Side-chain replacements in a minibinder against acyl carrier protein

The target is acyl carrier protein from Eubacteriales.

Target sequence: MKEKILRLIEEILQVPEGRVTENTLMEELEEWDSVAQVMIIGELESRLGVRVDLEAAMEMRGAGDVLAAAGVSL

Starting binder sequence: MSKREIEEFAADAIDRVENGEDVERVYETISRYLERAGIPVTPRLRSAIFLIFRLAGDDPRRAKELLALLLEFLLLPFFQ

A model of the two together, with the target as the first chain:
């Protein structure tokens, strides 16, 4: 699950495989803007069946928060 | 424009998709709305909108929430 989510984020951001780890912050990647954030949430829900609390989505700071919202232990 | 107005607009757009309206027409309504507000609709933004339209087939209430969130991010100063 963790690897699937990290690869999904990379796919949406169009960054190289391996660029996003559980410690990667949104501020480190200009590609990770508001549009990308909504796409990541939408794809998590449609492809992986994960429901993300939208207030949590508004306050995410990076991949660790995405993983936590999906119920993945760090 | 207000958060409530954005939410009503998003709900109406998803209702149209649910009712079988041509998704291209619904997209054009959203695109005009954003462009009038000074937000250019890039290919990436278009992709996000159509992703949300696909979700409407499975969970229309959730699609409304996601479209409202997207538009709020783009239109409300607090998120800019």
């Amino acid at each position: 699950m963790k690897e699937k989510i990290l690869r999904l984020i990379e796919e949406i951001l169009q960054v190289p495989e391996g660029r996003v780890t559980e410690n990667t912050l949104m501020e480190e990647l200009e590609e990770w803007d508001s549009v990308a954030q909504v796409m990541i949430i939408g794809e998590l829900e449609s492809r992986l069946g994960v429901r993300v609390d939208l207030e949590a989505a508004m306050e995410m700071r990076g991949a660790g928060d995405v993983l936590a919202a999906a119920g993945v232990s760090l | 424009m207000s958060k409530r107005e954005i939410e009503e607009f998003a709900a109406d757009a998803i209702d149209r998709v649910e009712n079988g309206e041509d998704v291209e027409r619904v997209y054009e309504t959203i695109s005009r709305y954003l462009e009038r507000a000074g937000i250019p609709v890039t290919p990436r933004l278009r992709s996000a909108i159509f992703l949300i339209f696909r979700l409407a087939g499975d969970d229309p209430r959730r699609a409304k929430e996601l479209l409202a969130l997207l538009l709020e991010f783009l239109l409300l100063p607090f998120f800019q």

All structures and outcomes here come from computational prediction, and none has been checked by experiment.

The first variant, R44->K + P77->G, is predicted to be strongly advantageous over the starting binder. In binder helix 3, R44 only grazes the target, whereas K44 forms a salt bridge with target D33, hydrogen-bonds to the backbone of target E31 and rests against target V35 and A36. Loop position 77 makes no lasting contact either way, but its neighbours F78 and F79 gain contact with target M58 and M26, respectively. A well-seated lysine and a more flexible tail could both contribute. This becomes the incumbent, the best design so far and the base for further replacements.

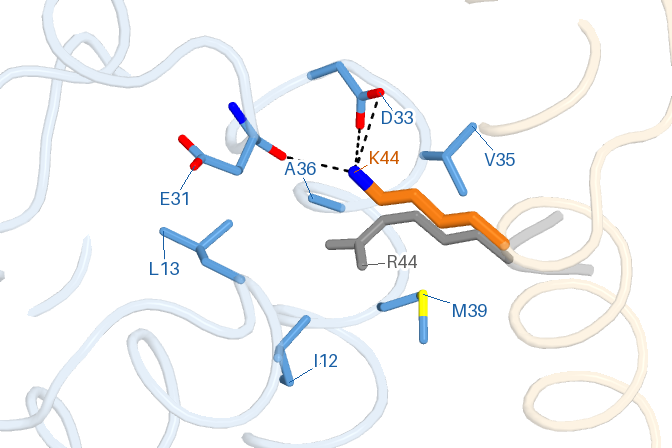
R44->K near target E31, D33, V35 and A36, with the old side chain in gray, the new one in orange and target residues in blue. Dashes in these pictures mark polar contacts in a single prediction; the text counts only contacts that most of the models share.

R62->D + E65->Q is predicted to be severely damaging. From binder helix 4, R62 bridges to target E45, hydrogen-bonds to the backbone of target V52 and lies against target L54, despite the nearby positive charge of target R51. D62 pairs with R51 instead, but it faces the like charge of E45 and gives up the other contacts, probably a poor exchange. Position 65 only brushes target L54 in either form.

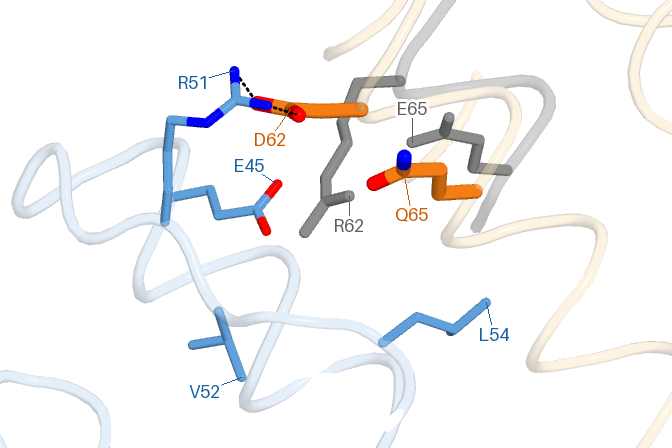
R62->D + E65->Q beside target E45, R51, V52 and L54.

The prediction for P60->V + F78->E is damaging. Binder position 60, at the start of helix 4, has no stable target contact before or after. E78 loses the contact that F78 makes with target M58, although binder F79 now reaches that methionine. The cost could come from the lost aromatic contact or from removing a proline that shapes the start of the helix.

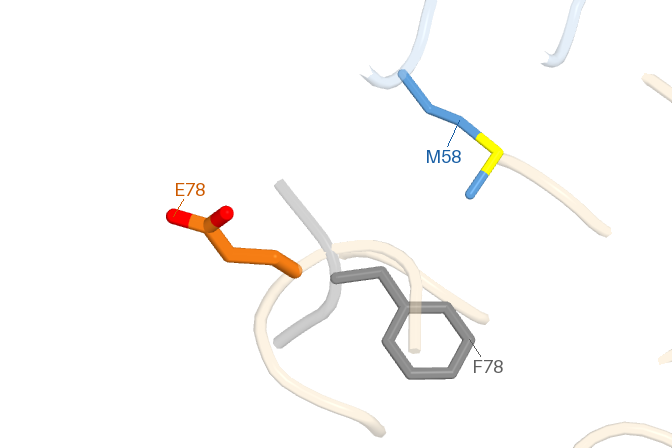
F78->E beside target M58.

S2->T + E72->R + F78->E is predicted to be advantageous. Binder position 2 stays clear of the target. In helix 4, R72 reaches target M58 where E72 had no steady contact, plausibly using the long nonpolar stretch of its side chain. This time E78 also lies against M58, so the effect of F78->E may depend on the replacements that accompany it. All three enter the new incumbent.

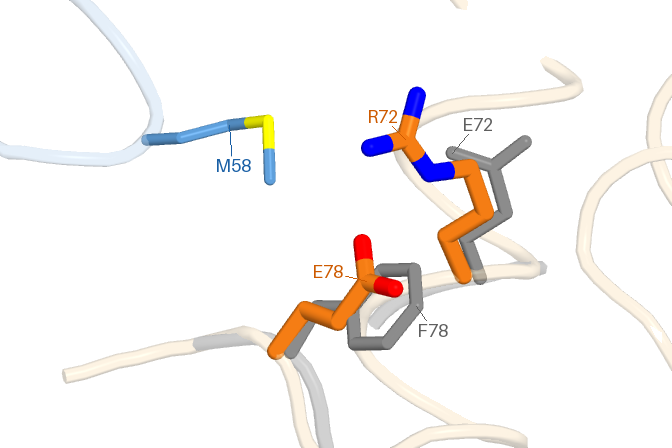
F78->E + E72->R around target M58.

With K44->R + R54->P, the predicted effect is very damaging. Binder R44 retains the salt bridge to target D33 and the contacts with V35 and A36, but not the hydrogen bond to the E31 backbone. P54 removes the salt bridge from binder R54 to target E43, and a proline inside helix 3 is likely to distort it. The loss therefore cannot be assigned to the arginine alone.

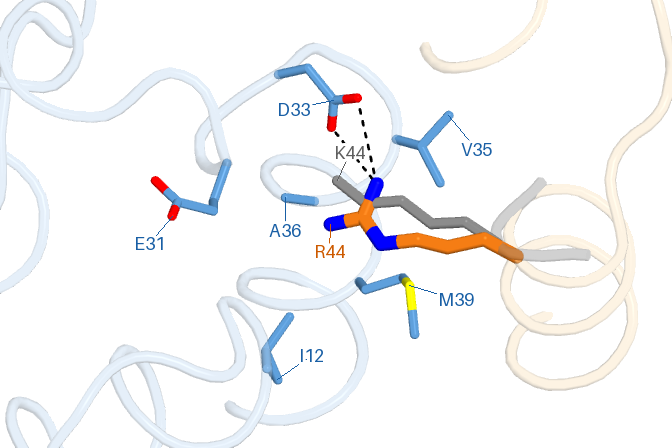
K44->R near target E31, D33, V35 and A36.

K44->E + L51->I + E65->D is predicted to be heavily damaging. Binder E44 loses the lysine's bonds to target D33 and E31 and only skims target V35 and M39. Binder I51 keeps the leucine's contacts with target M39, G42 and E43, and D65 still meets target L54. The charge reversal beside an acidic target loop is the likeliest cause.

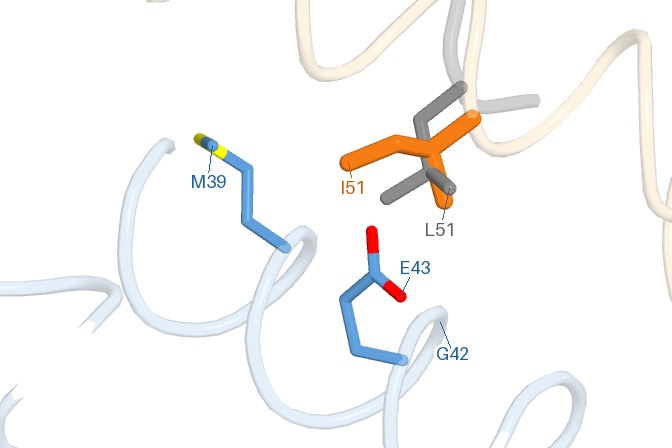
L51->I against target M39, G42 and E43.

Combining R62->Q + L66->R + F79->L is predicted to be severely damaging. The model cannot place this binder reliably, so only the old contacts are informative. Glutamine lacks the charge that pairs binder R62 with target E45, and leucine is smaller than the F79 ring that covers target M26, D33, S34 and Q37. R66 also puts a long, charged chain where L66 sits lightly over target V38, I41 and G42.

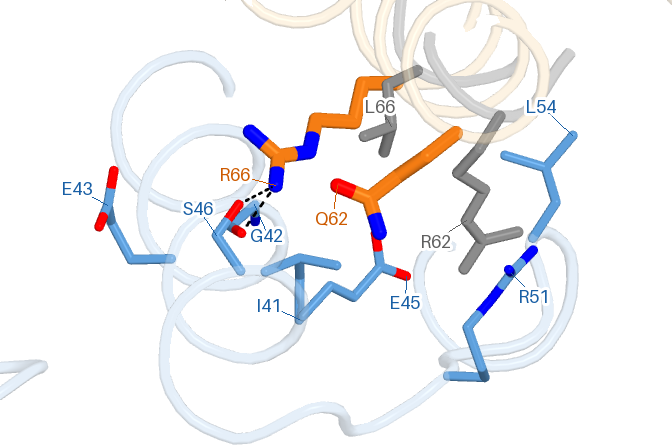
L66->R + R62->Q with target I41, G42, E45, R51 and L54.

L55->F + D59->W + L69->E is predicted to be highly damaging. The binder docks differently, with F55 against target L54 and M58, whereas L55 lay on target S46. W59 loses the salt bridge from binder D59 to target R51. E69 leaves the leucine's site on target V38 and M58 and only grazes S34 and V35. A carboxylate suits that hydrophobic site poorly, which may help drive the rearrangement.

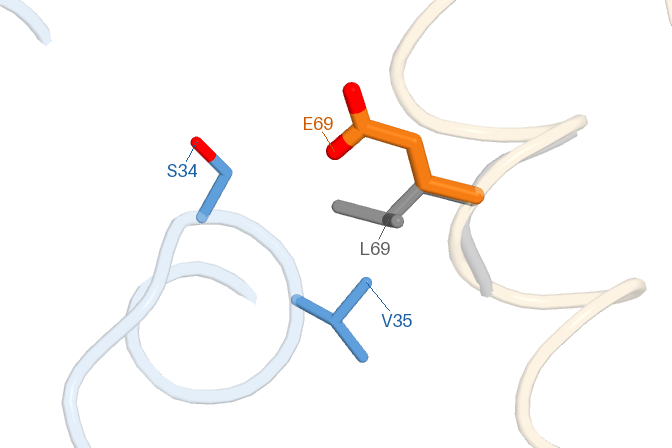
L69->E near target S34 and V35, with the old binder superimposed on the new pose.

For K44->N + L51->N + R62->E, the prediction is severely damaging, and no dependable binding arrangement emerges. The variant removes the positive charges that pair with target D33 and E45, and it puts a small polar side chain in place of the leucine covering target M39. Disturbing both ends and the middle of the interface at once probably leaves too little to fix the binder's position.

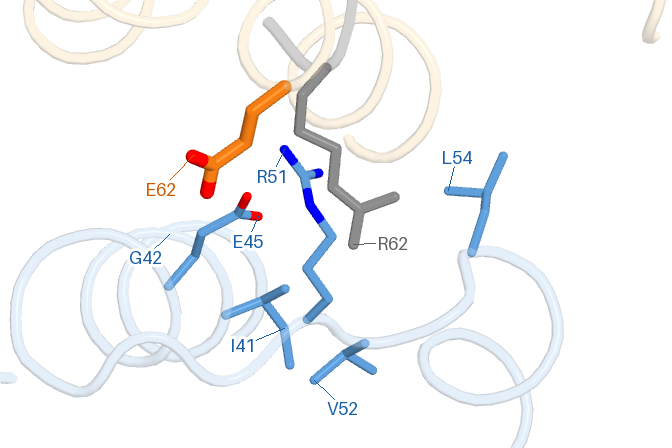
R62->E with target E45, R51, V52 and L54.

L51->F + L55->F + R62->E is predicted to be damaging. Binder F51 keeps the contacts with target M39, G42 and E43, and F55 touches target G42 as well as S46. Like the earlier aspartate, E62 pairs with target R51 but sits beside E45 and loses the hydrogen bond to V52. Binder D59 also comes near target E45, and binder R54 loses its bridge to target E43. The added nonpolar contact seems insufficient to offset the poorer charge pairing.

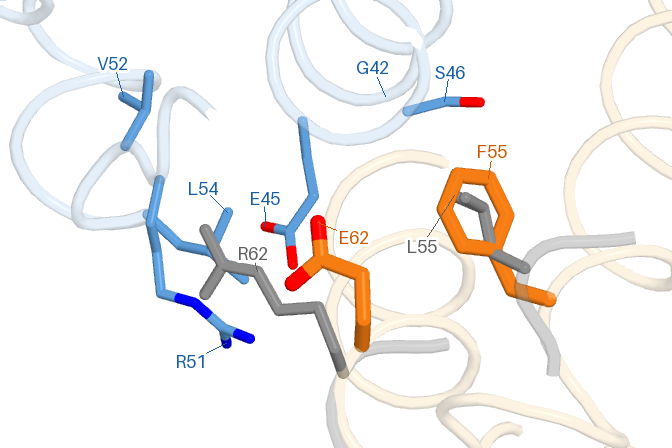
R62->E + L55->F near target G42, E45, S46 and R51.

R62->Q + L70->V + F79->T is predicted to be very damaging, leaving the binder without a reliable placement. Binder position 62 again lacks a charge for target E45. Valine shortens the reach of L70 toward target V35 and V38, and threonine offers much less surface than F79 to the patch around target M26. Any of these could contribute.

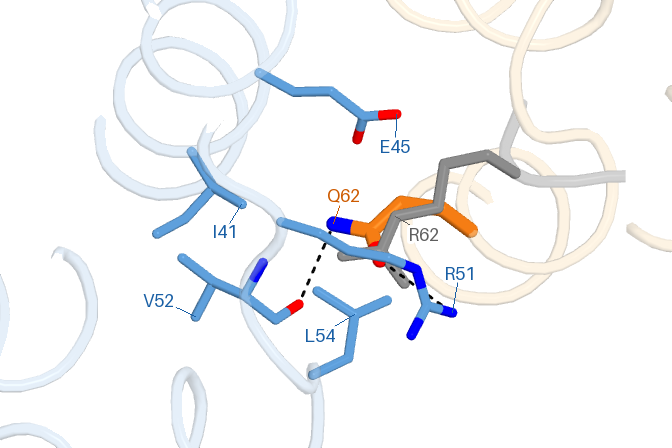
R62->Q with target E45, R51, V52 and L54.

The pair A48->G + L51->E is predicted to be strongly damaging. Both positions in binder helix 3 normally cover target M39. G48 hardly reaches it, while E51 loses the leucine's packing and brings a negative charge close to target E43. The bridge from binder R54 to E43 also disappears. This stretch appears to need nonpolar cover, and glycine may additionally loosen the helix.

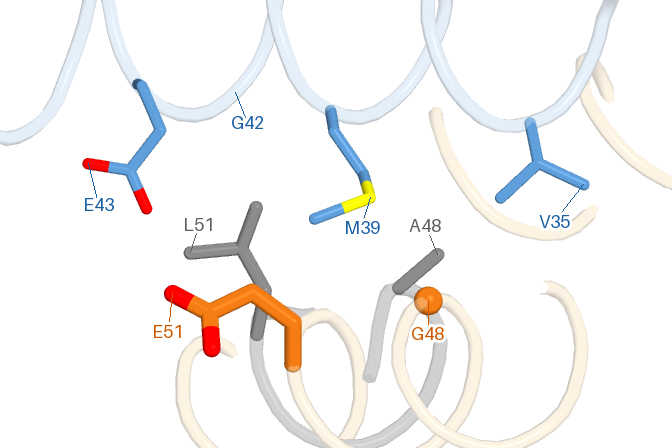
L51->E + A48->G over target V35, M39, G42 and E43.

Applying E65->S + E78->D is predicted to be damaging. Binder S65 only brushes target L54, against which E65 rested, and D78 no longer holds contact with target M58. Since D78 keeps its charge and both new side chains are shorter, lost reach is a reasonable explanation.

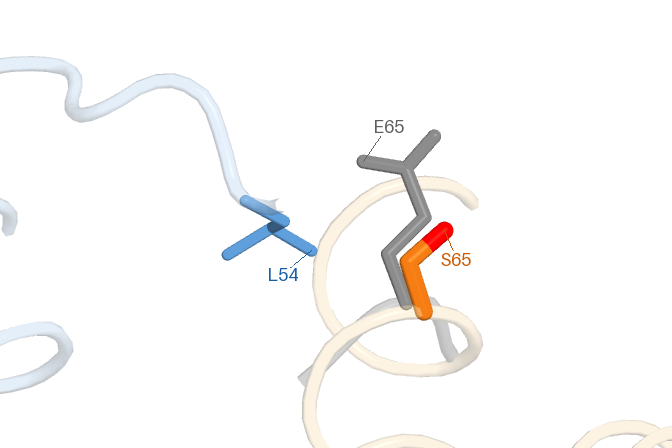
E65->S beside target L54.

I52->L + D59->E + L70->F is predicted to be heavily damaging. Binder L52 makes firmer contact with target V38, and F70 retains the contacts with target V35 and V38. E59 keeps the bridge to target R51 but approaches the like charge of E45. Elsewhere, binder L45 loses target V35 and binder F73 loses target Q37. The larger ring may push the helices out of position, though these modest shifts do not fully explain so large a loss.

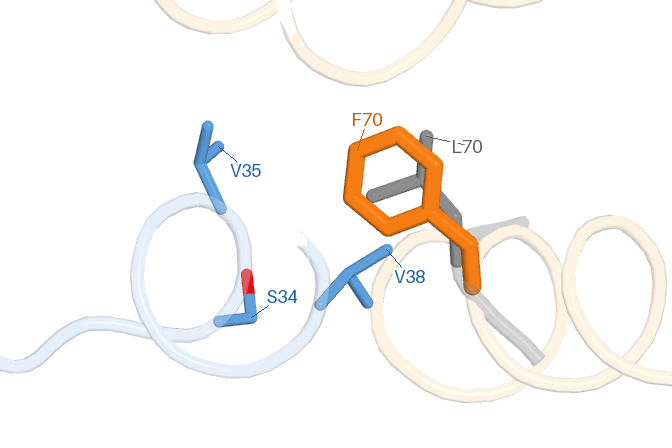
L70->F against target S34, V35 and V38.

The predicted effect of R72->F + L74->G + E78->G is severely damaging. Binder F72 still meets target M58, but G78 does not, and G74 gives up the leucine's faint contact with target S34 and V35. Binder F73 also loses target Q37, while F79 loses target M26 and D33. The added glycines may leave the end of helix 4 and the tail too mobile to hold those rings in place.

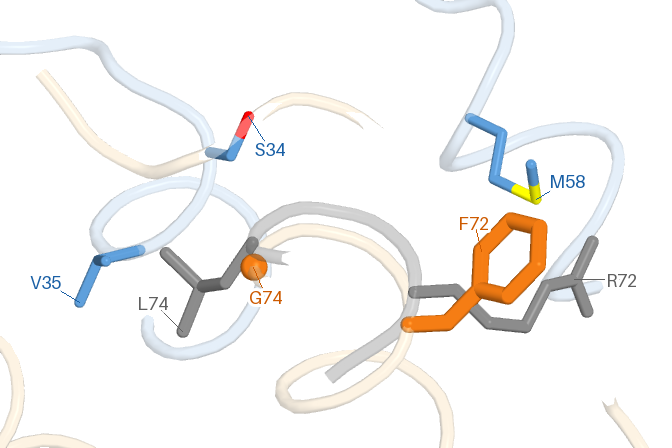
R72->F + L74->G near target S34, V35 and M58.

K44->D + F73->H + F79->R is predicted to be highly damaging, with no trustworthy model of the complex. Binder D44 puts an acid where lysine paired with target D33. Histidine is more polar than F73, which spans target S34, Q37, V38 and M58, and arginine replaces the F79 ring that lies on target M26. All three plausibly weaken the same end of the interface.

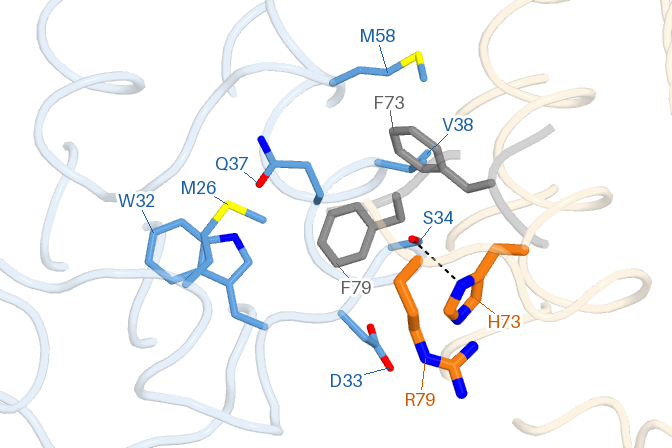
F79->R + F73->H with target M26, D33, S34, Q37, V38 and M58.

S47->A + L55->I + R61->E is predicted to be advantageous. Binder I55 lies on target G42, where L55 lay on S46; glycine's lack of a side chain may leave room for the branched isoleucine. Position 47 only skims target M39 in either form, and position 61 has no steady contact. Alanine may stabilize helix 3, and glutamate may suit the beginning of helix 4, so the credit cannot be divided. All three are carried into the new incumbent.

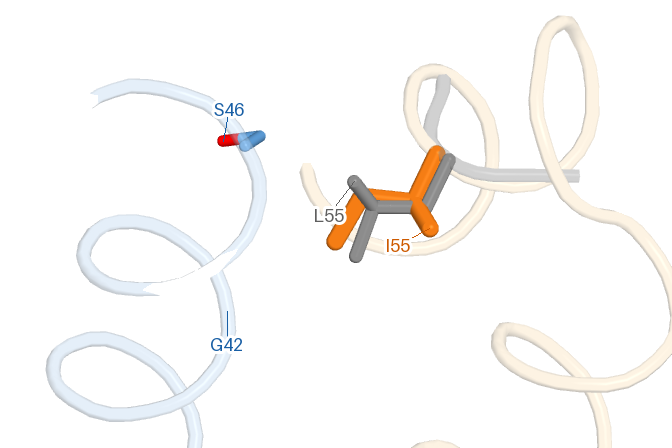
L55->I beside target G42 and S46.

L45->Q + L51->Y is predicted to be strongly damaging. Binder Y51 keeps contact with target M39 and adds hydrogen bonds to the target's E43 side chain and G42 and E43 backbone, while binder R72 gains a bridge to target E55. However, Q45 largely loses target V35, K44 loses target A36, R54 loses its bridge to target E43, and I55 leaves target G42. The new polar bonds apparently fail to compensate for a looser fit along helix 3.

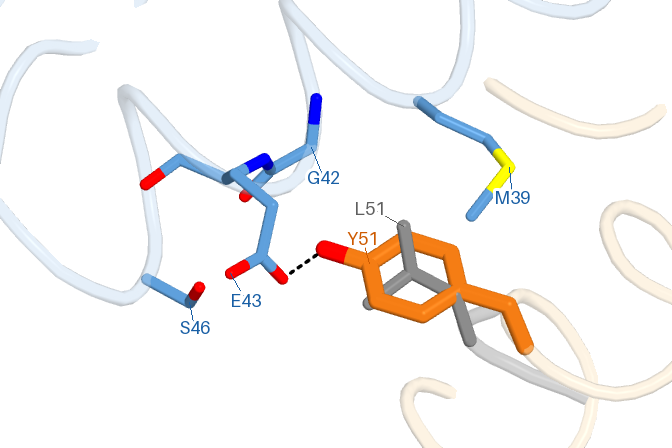
L51->Y against target M39, G42, E43 and S46.

With A48->G + F79->V, the prediction is very damaging. Binder G48 again scarcely reaches target M39. V79 keeps none of the phenylalanine's contacts with target M26, D33, S34 and Q37, and neighbouring E78 loses target M58. The tail seems to depend on the large ring to stay against the target, although the glycine may share responsibility.

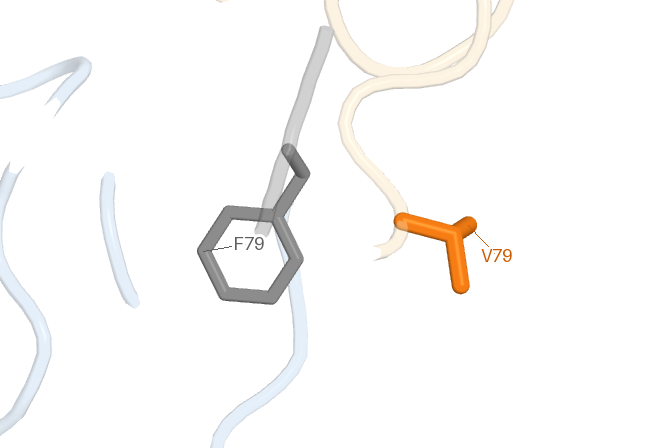
F79->V, with the old binder superimposed on the new pose and no target residue close enough to draw.

The best design overall is the incumbent carrying S2->T + R44->K + S47->A + L55->I + R61->E + E72->R + P77->G + F78->E. Together these replacements are predicted to be strongly advantageous over the start, and the interface is modelled with confidence.

Final binder sequence: MTKREIEEFAADAIDRVENGEDVERVYETISRYLERAGIPVTPKLRAAIFLIFRIAGDDPERAKELLALLLRFLLLGEFQ

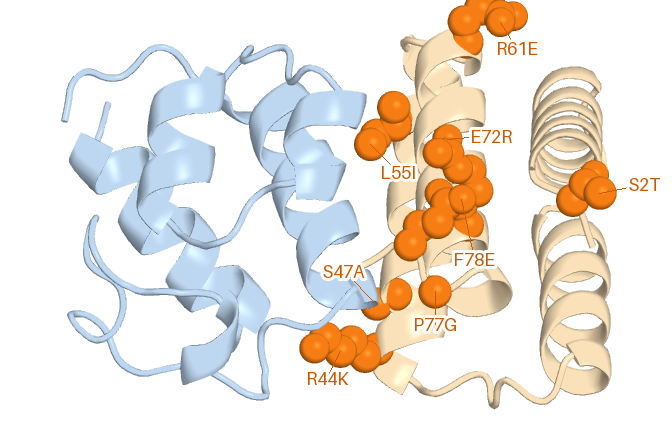
The whole final complex, with the target in pale blue, the binder in pale orange and side chains that differ from the start as orange spheres.

The predictions favor a nonpolar centre with matched charges around it, although every variant changes several residues, so individual preferences remain inferences. On binder helix 3, they favor L45 against target V35, A48 and L51 over target M39, and I55 at target G42. On helix 4, L69, L70 and F73 cover target V38 and its surroundings, including V35 and M58. The long side chains of binder R72 and E78 also reach target M58, and the tail's aromatic F79 covers target M26, D33, S34 and Q37.

For the charged rim, the predictions favor binder K44 for target D33 and the E31 backbone, R54 for target E43, D59 for target R51, and R62 for target E45 and the V52 backbone. They disfavor variants with an acidic or neutral residue at binder position 44 or 62, a polar or bulkier residue at 51, an acid at 69, or a replacement for the ring at 79. Proline or glycine within the contacting helices is also best avoided, and added contacts are not predicted to help when they come at the expense of this packing and these salt bridges.